User: How does this 76-residue minibinder sit on its target, the intraflagellar transport protein 22 homolog from Psyllidae?

Starting design: PITYEDYKKGNVVYFFERDKDGKLKLKIKNKDDEDEENIEDLSENLDDLDDEELVEEFYKLFRELKEEWKKEEAKQ

Target: MKLKILILGPIMAGKTCLANILCDLTPSEGYTPTQGVRIVECEHSYSLDTSKTEIELWDTSGDHKFETVWPAFQRDAHGIIFVFNSSINNHISELLLFYDYFVTQSDLNNHKCWLIDNIKSGRGDLMIGPTLPKQLAPLQQKKIDIKSEDDILKREFNQFVSSLIRSVQQSSNSALSGF

This is the structural model for those sequences.
Amino acid sequence: MKLKILILGPIMAGKTCLANILCDLTPSEGYTPTQGVRIVECEHSYSLDTSKTEIELWDTSGDHKFETVWPAFQRDAHGIIFVFNSSINNHISELLLFYDYFVTQSDLNNHKCWLIDNIKSGRGDLMIGPTLPKQLAPLQQKKIDIKSEDDILKREFNQFVSSLIRSVQQSSNSALSGF
Amino acid sequence: PITYEDYKKGNVVYFFERDKDGKLKLKIKNKDDEDEENIEDLSENLDDLDDEELVEEFYKLFRELKEEWKKEEAKQ
Repeated sequence: MKLKILILGPIMAGKTCLANILCDLTPSEGYTPTQGVRIVECEHSYSLDTSKTEIELWDTSGDHKFETVWPAFQRDAHGIIFVFNSSINNHISELLLFYDYFVTQSDLNNHKCWLIDNIKSGRGDLMIGPTLPKQLAPLQQKKIDIKSEDDILKREFNQFVSSLIRSVQQSSNSALSGF
Repeated sequence: PITYEDYKKGNVVYFFERDKDGKLKLKIKNKDDEDEENIEDLSENLDDLDDEELVEEFYKLFRELKEEWKKEEAKQ
């Protein structure tokens, strides 16, 4: 089985770091914003099921000058990871633009989306961050320091992938059974 | 040149850009390479394509490039 998963979010959210960690890739020296789309592959073996799932992660630019290629990102996407930093004021408003195009204007279900708030470690702010808009409230959400909590990130990602696989299989079974 | 090893390392970036003569092209580069001479064209001129045709062309070129890389690897 092959899954296409988009990584979407504003500039400086941590999308490229996320993709590198999830696919066990070596981080680049310094930071260079992605200028377009970077497509990386990894395989997932999970649980006692010996089946392997191939995953394509589409690490997309957060820069709006690439909006003309958004239809290519959306095509046949199975899931979306939204990445933002709630400590950066404009990130929630930018996130809503991505959500509107990739979820609201498409047939993609909220249950196929995962929302990551990339916050620095040392979370002494007992959830005092800004209130999320109502549209994002149904999304499964996790606050993770992507650079320092990679073990938690990978476990949560495996759960997200398993959920996507069940959702795809359940839709296929319902269509085939007819009843 | 951009290689399958670059792809497997997660270093290949795909982007649309206009050449100096104004033609829209699909291009690839190594994420860590700042040298413009190492940017490669994947496509010919795309200006006559609508949005849906651009999507189809992107997928076609992306898939063809991966198949070419895999064939080259199998010969090694």

Advisor: Every structure and outcome here is computed, with nothing measured. The binder's first strand pairs with a target strand through a backbone hydrogen bond from Y14 to target V37, while F16 rests on target V69. Its second helix lays V55, F58, Y59 and F62 across a largely hydrophobic surface of target V37, I39, W58, P71 and A72.

Polar contacts surround this patch. Binder Y7 hydrogen-bonds to target E41, binder E56 forms a salt bridge with target R75, and binder K66 pairs with the target's E41 and E56. Each variant is compared with the template, the best design so far.

User: What do the binder mutations D51Q and V55T do?

Advisor: The variant ranks higher and becomes the template. In the second helix, D51 has no lasting contact, whereas the longer, neutral Q51 reaches target P71. T55 keeps valine's contact with target A72 and trades P71 for R75. Wider coverage of this edge may help, though neither mutation is tested alone.

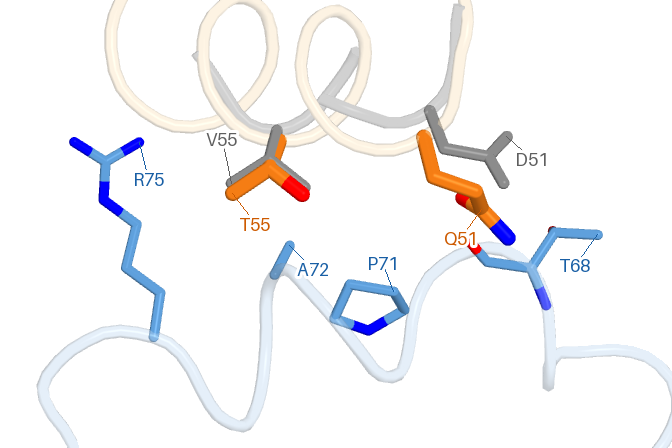
V55T and D51Q beside target T68, P71, A72 and R75, with old side chains gray, new ones orange and target residues blue. Dashes in these pictures mark polar contacts in a single prediction; the text goes by what most predictions agree on, which may be fewer bonds.

User: What about K9W with Q51V?

Advisor: This is a poorer predicted binder, so the template stands. Position 9, in the first helix, only grazes target L25 as either lysine or tryptophan, and V51 still meets target P71. The contacts leave the drop unexplained, although exposing hydrophobic groups without burying them could be costly.

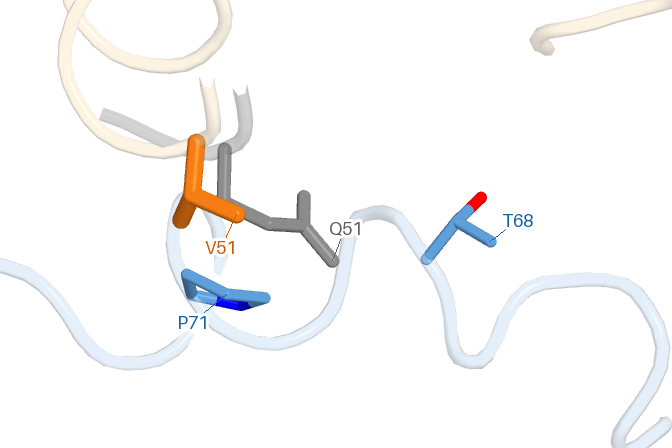
Q51V beside target T68 and P71.

User: And K9Y with F62Q?

Advisor: It ranks lower and is set aside. Y9 remains at the fringe of target L25. In the second helix, Q62 touches target I39 as phenylalanine does, and binder V13 gains target G36. A polar amide is plausibly a poor partner for isoleucine, but losing K9 could also be responsible.

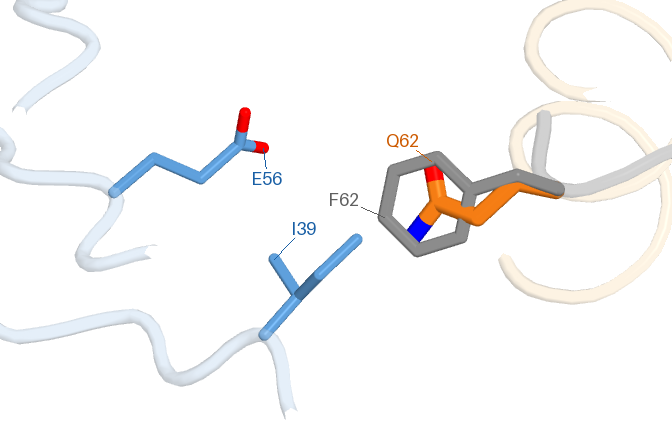
F62Q near target I39 and E56.

User: How do T55W and Y59E fare together?

Advisor: The ranking is about the same, and neither is kept. W55 retains target A72 but loses R75. Y59 lies against target W58, A72 and R75 and hydrogen-bonds to K4 and the R75 backbone, whereas E59 merely brushes W58. Binder V13 and F16 also lose target R38 and V69, respectively. The tyrosine's network may be dispensable, unless the new tryptophan compensates.

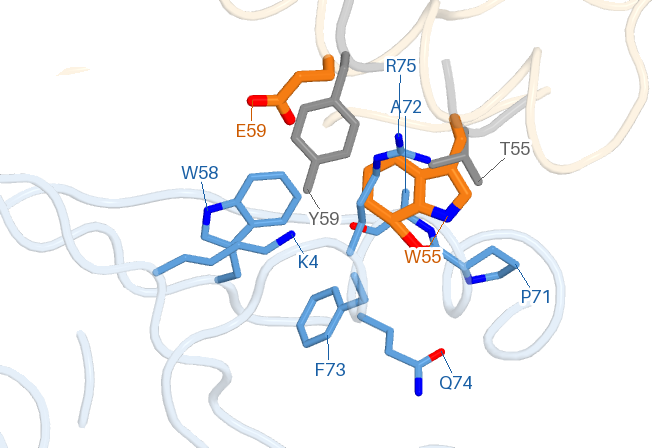
T55W and Y59E among target K4, W58, A72 and R75.

User: What happens with Y14F and Y59L?

Advisor: They give a better predicted binder, and both enter the template. F14 preserves the backbone bond to target V37 and the contact with I39, though it stops packing against V37. L59 stays on target A72 and R75, giving up W58 and the tyrosine's hydrogen bonds. Elsewhere, binder Y7 gains target I39, binder E52 forms a salt bridge with target R75, and F62 reaches target E56. Slimmer nonpolar side chains may let their neighbors settle more closely, but the credit cannot be divided.

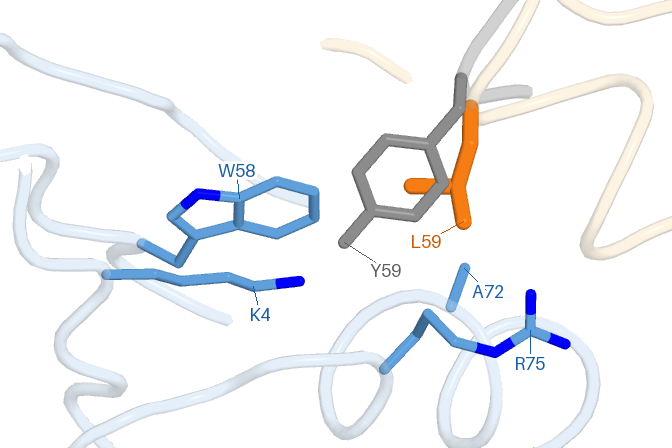
Y59L with target K4, W58, A72 and R75.

User: What about G10L and K66R?

Advisor: This variant ranks far lower and is dropped. In the loop before the first strand, L10 keeps the backbone bond to target R38 and adds packing against N20, L25, R38 and V40. R66 has the same charged partners as lysine. Binder V13 gains target G36, while K31 loses target R38. The added contacts do not account for such a fall. Perhaps the loop needs glycine's backbone freedom, or the bulkier arginine fits poorly.

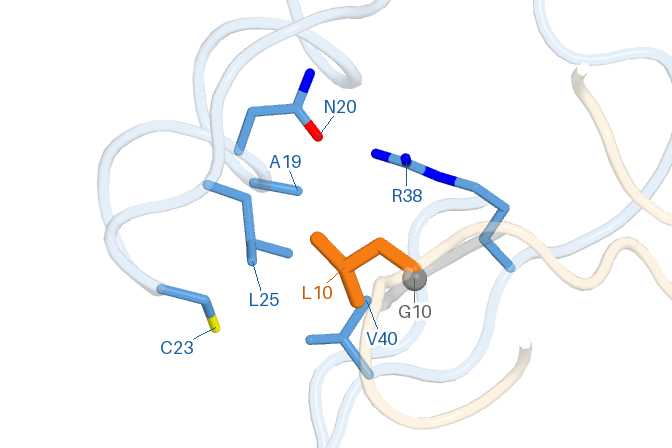
G10L among target N20, L25, R38 and V40.

User: And F14P with E56K on the binder?

Advisor: The result is a far poorer predicted binder, and the template stays. No reliable bound arrangement emerges, so the new contacts are unknown. Proline lacks an amide hydrogen and distorts strands, which probably disrupts the pairing with target V37. K56 also puts a positive charge where glutamate pairs with target R75, and may contribute.

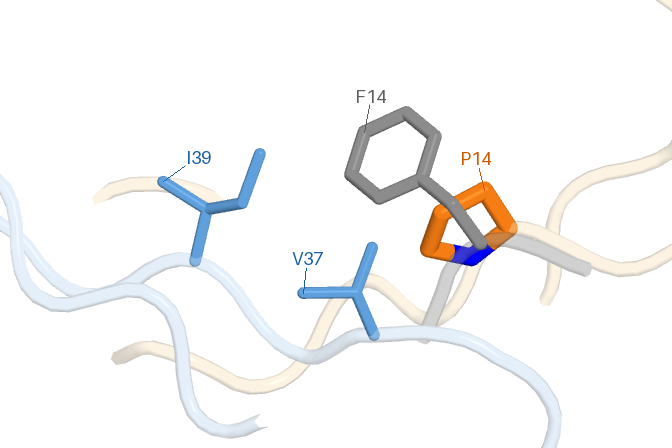
F14P beside target V37 and I39.

User: What do D50T and F62I do?

Advisor: They leave the ranking essentially level and are not adopted. Loop position 50 makes no steady contact either way. F62 spans target I39, E56 and W58, while I62 reaches only I39, and binder F58 picks up target V69. A smaller hydrophobic residue seems adequate here.

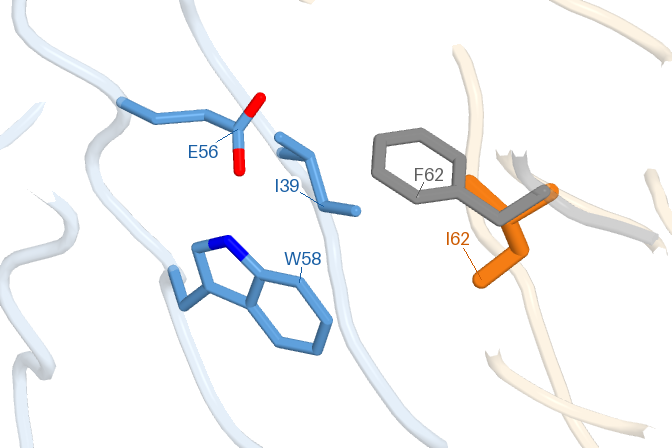
F62I with target I39, E56 and W58.

User: How about binder E56D with F62V?

Advisor: There is no clear change, so the template holds. D56 keeps the negative charge and the salt bridge to target R75. V62 scarcely reaches target I39, binder Y7 loses I39, and F58 loses target V37. The interface apparently tolerates some thinning of this packing.

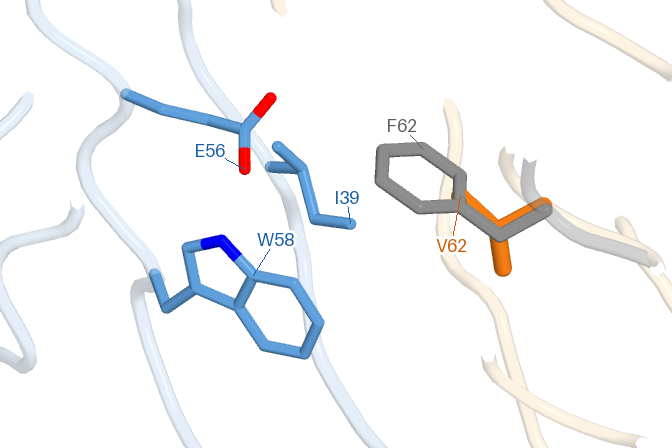
F62V near target I39, E56 and W58.

User: And binder D32S with E56R?

Advisor: The variant ranks alongside the template, which stays. S32 loses the loop's hydrogen bond to target S28, and R56 has only glancing contact with target R75 in place of a salt bridge. Binder L59 gains target W58. Neither lost interaction looks essential, perhaps because binder E52 also pairs with R75. Tolerance of this charge reversal points toward proline as the main problem in the F14P variant.

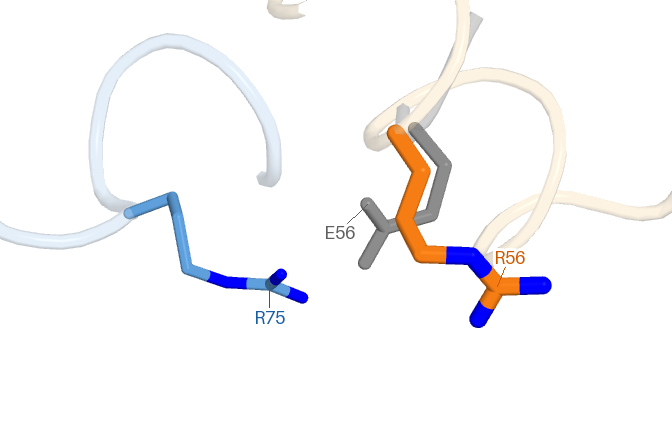
Binder E56R beside target R75.

User: What if V13E accompanies E56R instead?

Advisor: Predicted binding is about the same, and neither mutation is carried forward. In the first strand, V13 leans on target R38, whereas E13 lies against T34 and Q35 and hydrogen-bonds to the backbone of Q35 and G36. Binder F15 also gains target Q35, while R56 has no stable partner. Gains along the strand might offset the lost salt bridge, or both effects may be small.

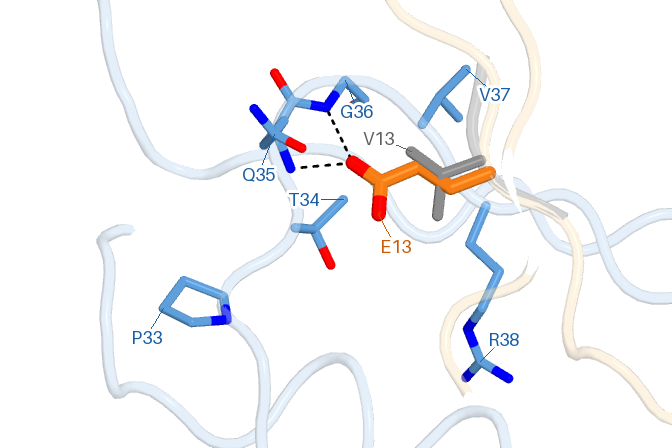
V13E along target T34, Q35, G36 and R38.

User: What comes of D50S with F62V?

Advisor: The ranking hardly moves, and the template is unchanged. S50, like aspartate, has no regular target contact. V62 gives up the ring's broad packing and just skims target I39. This supports the idea that position 62 need not be aromatic.

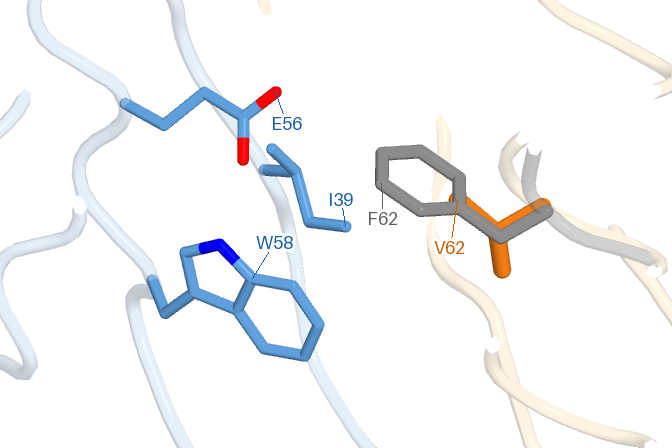
F62V with target I39, E56 and W58.

User: How do Y7H and V12A fare?

Advisor: Together they rank lower and are discarded. In the first helix, H7 keeps the hydrogen bond to target E41 but loses tyrosine's packing against I39 and E41. Binder F62 also loses target E56 and W58. Strand position 12 is marginal to target V37, R38 and I39 with either residue. The larger ring at 7 may matter, though alanine could also weaken the binder's strand.

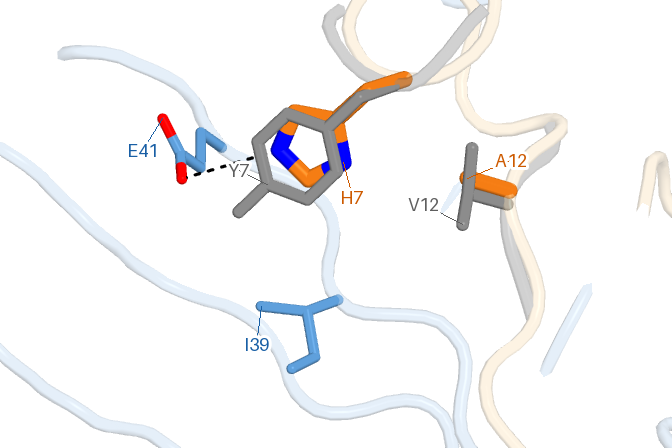
Y7H and V12A with target I39 and E41.

User: What about F16Y and D32I?

Advisor: This is a comparable predicted binder and does not replace the template. Y16, in the first strand, keeps target V69 and adds T68. I32 cannot make the side-chain hydrogen bond to target S28. Binder V13 gains target G36, and K31 loses target R38. These exchanges seem either minor or balanced.

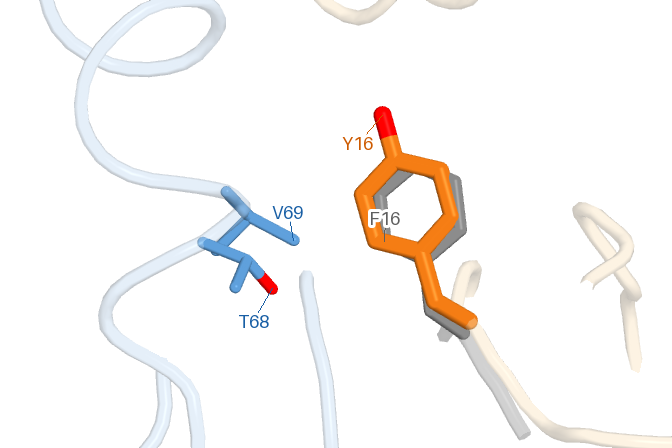
F16Y beside target T68 and V69.

User: And V13N with L59W?

Advisor: The pair ranks lower, so neither is retained. N13 trades valine's packing on target R38 for faint contacts along that segment. W59 reaches target K4, W58 and R75 and hydrogen-bonds to the A72 backbone. Binder F15 gains target Q35 and T55 gains target R75, but the salt bridge from binder E52 to R75 disappears. The bulky indole may disturb that corner, or asparagine may suit the strand poorly.

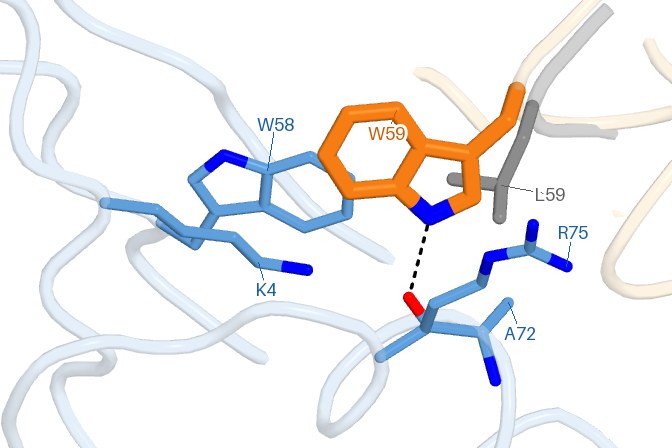
L59W among target K4, W58, A72 and R75.

User: What do V13D and F16I do?

Advisor: They make a better predicted binder, which becomes the template. D13 leaves target R38 for T34 and Q35 and hydrogen-bonds to the Q35 backbone, a natural role for a carboxylate. I16, a branched residue well suited to strands, touches target T68 as well as V69. Binder F15 gains target Q35 and F66, and K31 adds a backbone hydrogen bond to target T32, although F58 loses target V37. The strand may fit the target's loops more closely, through either mutation or both.

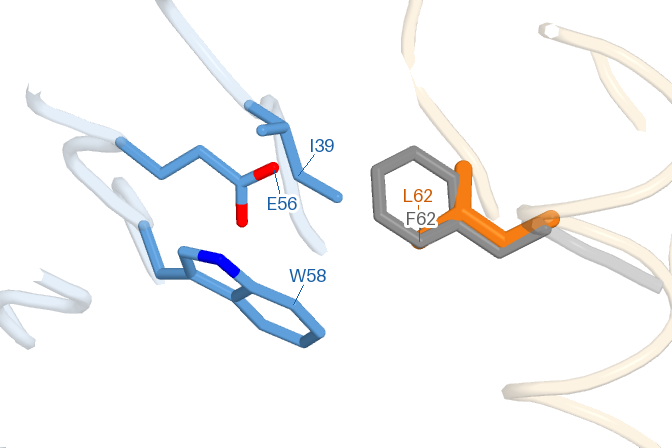
F62L with target I39, E56 and W58.

User: To take these in their proper order, binder E56H with F62L comes just before V13D and F16I. How does it compare with the template that still has V13 and F16?

Advisor: It ranks about the same and is not kept, so V13D and F16I are made on that same template. H56 loses the salt bridge to target R75. L62 holds target I39 and W58 but not E56, and binder F58 loses target V37. Again, a nonpolar substitute at 62 seems sufficient and the charge at binder position 56 optional. V13D and F16I then follow as described.

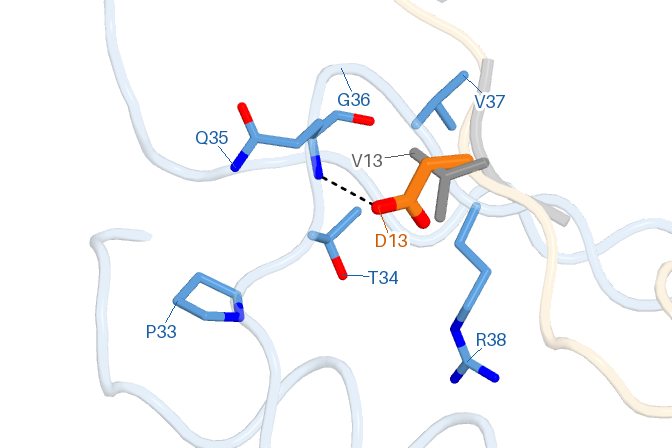
V13D along target T34, Q35, G36 and R38.

User: Which design is best overall?

Advisor: The design carrying V13D, Y14F, F16I, D51Q, V55T and Y59L ranks far higher than the start, and its interface is predicted with confidence.

Final design: PITYEDYKKGNVDFFIERDKDGKLKLKIKNKDDEDEENIEDLSENLDDLDQEELTEEFLKLFRELKEEWKKEEAKQ

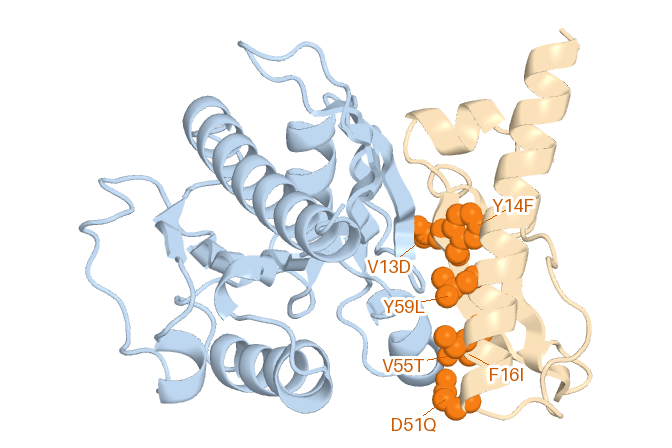
The whole final complex, with the target pale blue, the binder pale orange and side chains that differ from the start as orange spheres.

User: What does this target want from a binder?

Advisor: The predictions favor a strand paired with target V37 through binder F14, flanked by aspartate at 13 for target T34 and Q35, F15 for target F66, and isoleucine at 16 for target T68 and V69. Binder Y7 supplies both packing and a hydrogen bond around target I39 and E41.

On the second helix, they favor neutral, polar Q51 and T55 by target P71 and A72, then hydrophobic F58, L59 and F62 over target I39, W58 and A72. Position 62 accepts several smaller nonpolar residues. Binder E52 and K66 complement the charges at the rim, while binder positions 32, 50 and 56 appear permissive.

They disfavor proline in the paired strand and the combination of G10L and K66R most strongly. Variants with aromatics at 9, histidine at 7, tryptophan at 59 or glutamine at 62 also rank lower, although each carries a second mutation that may share the blame.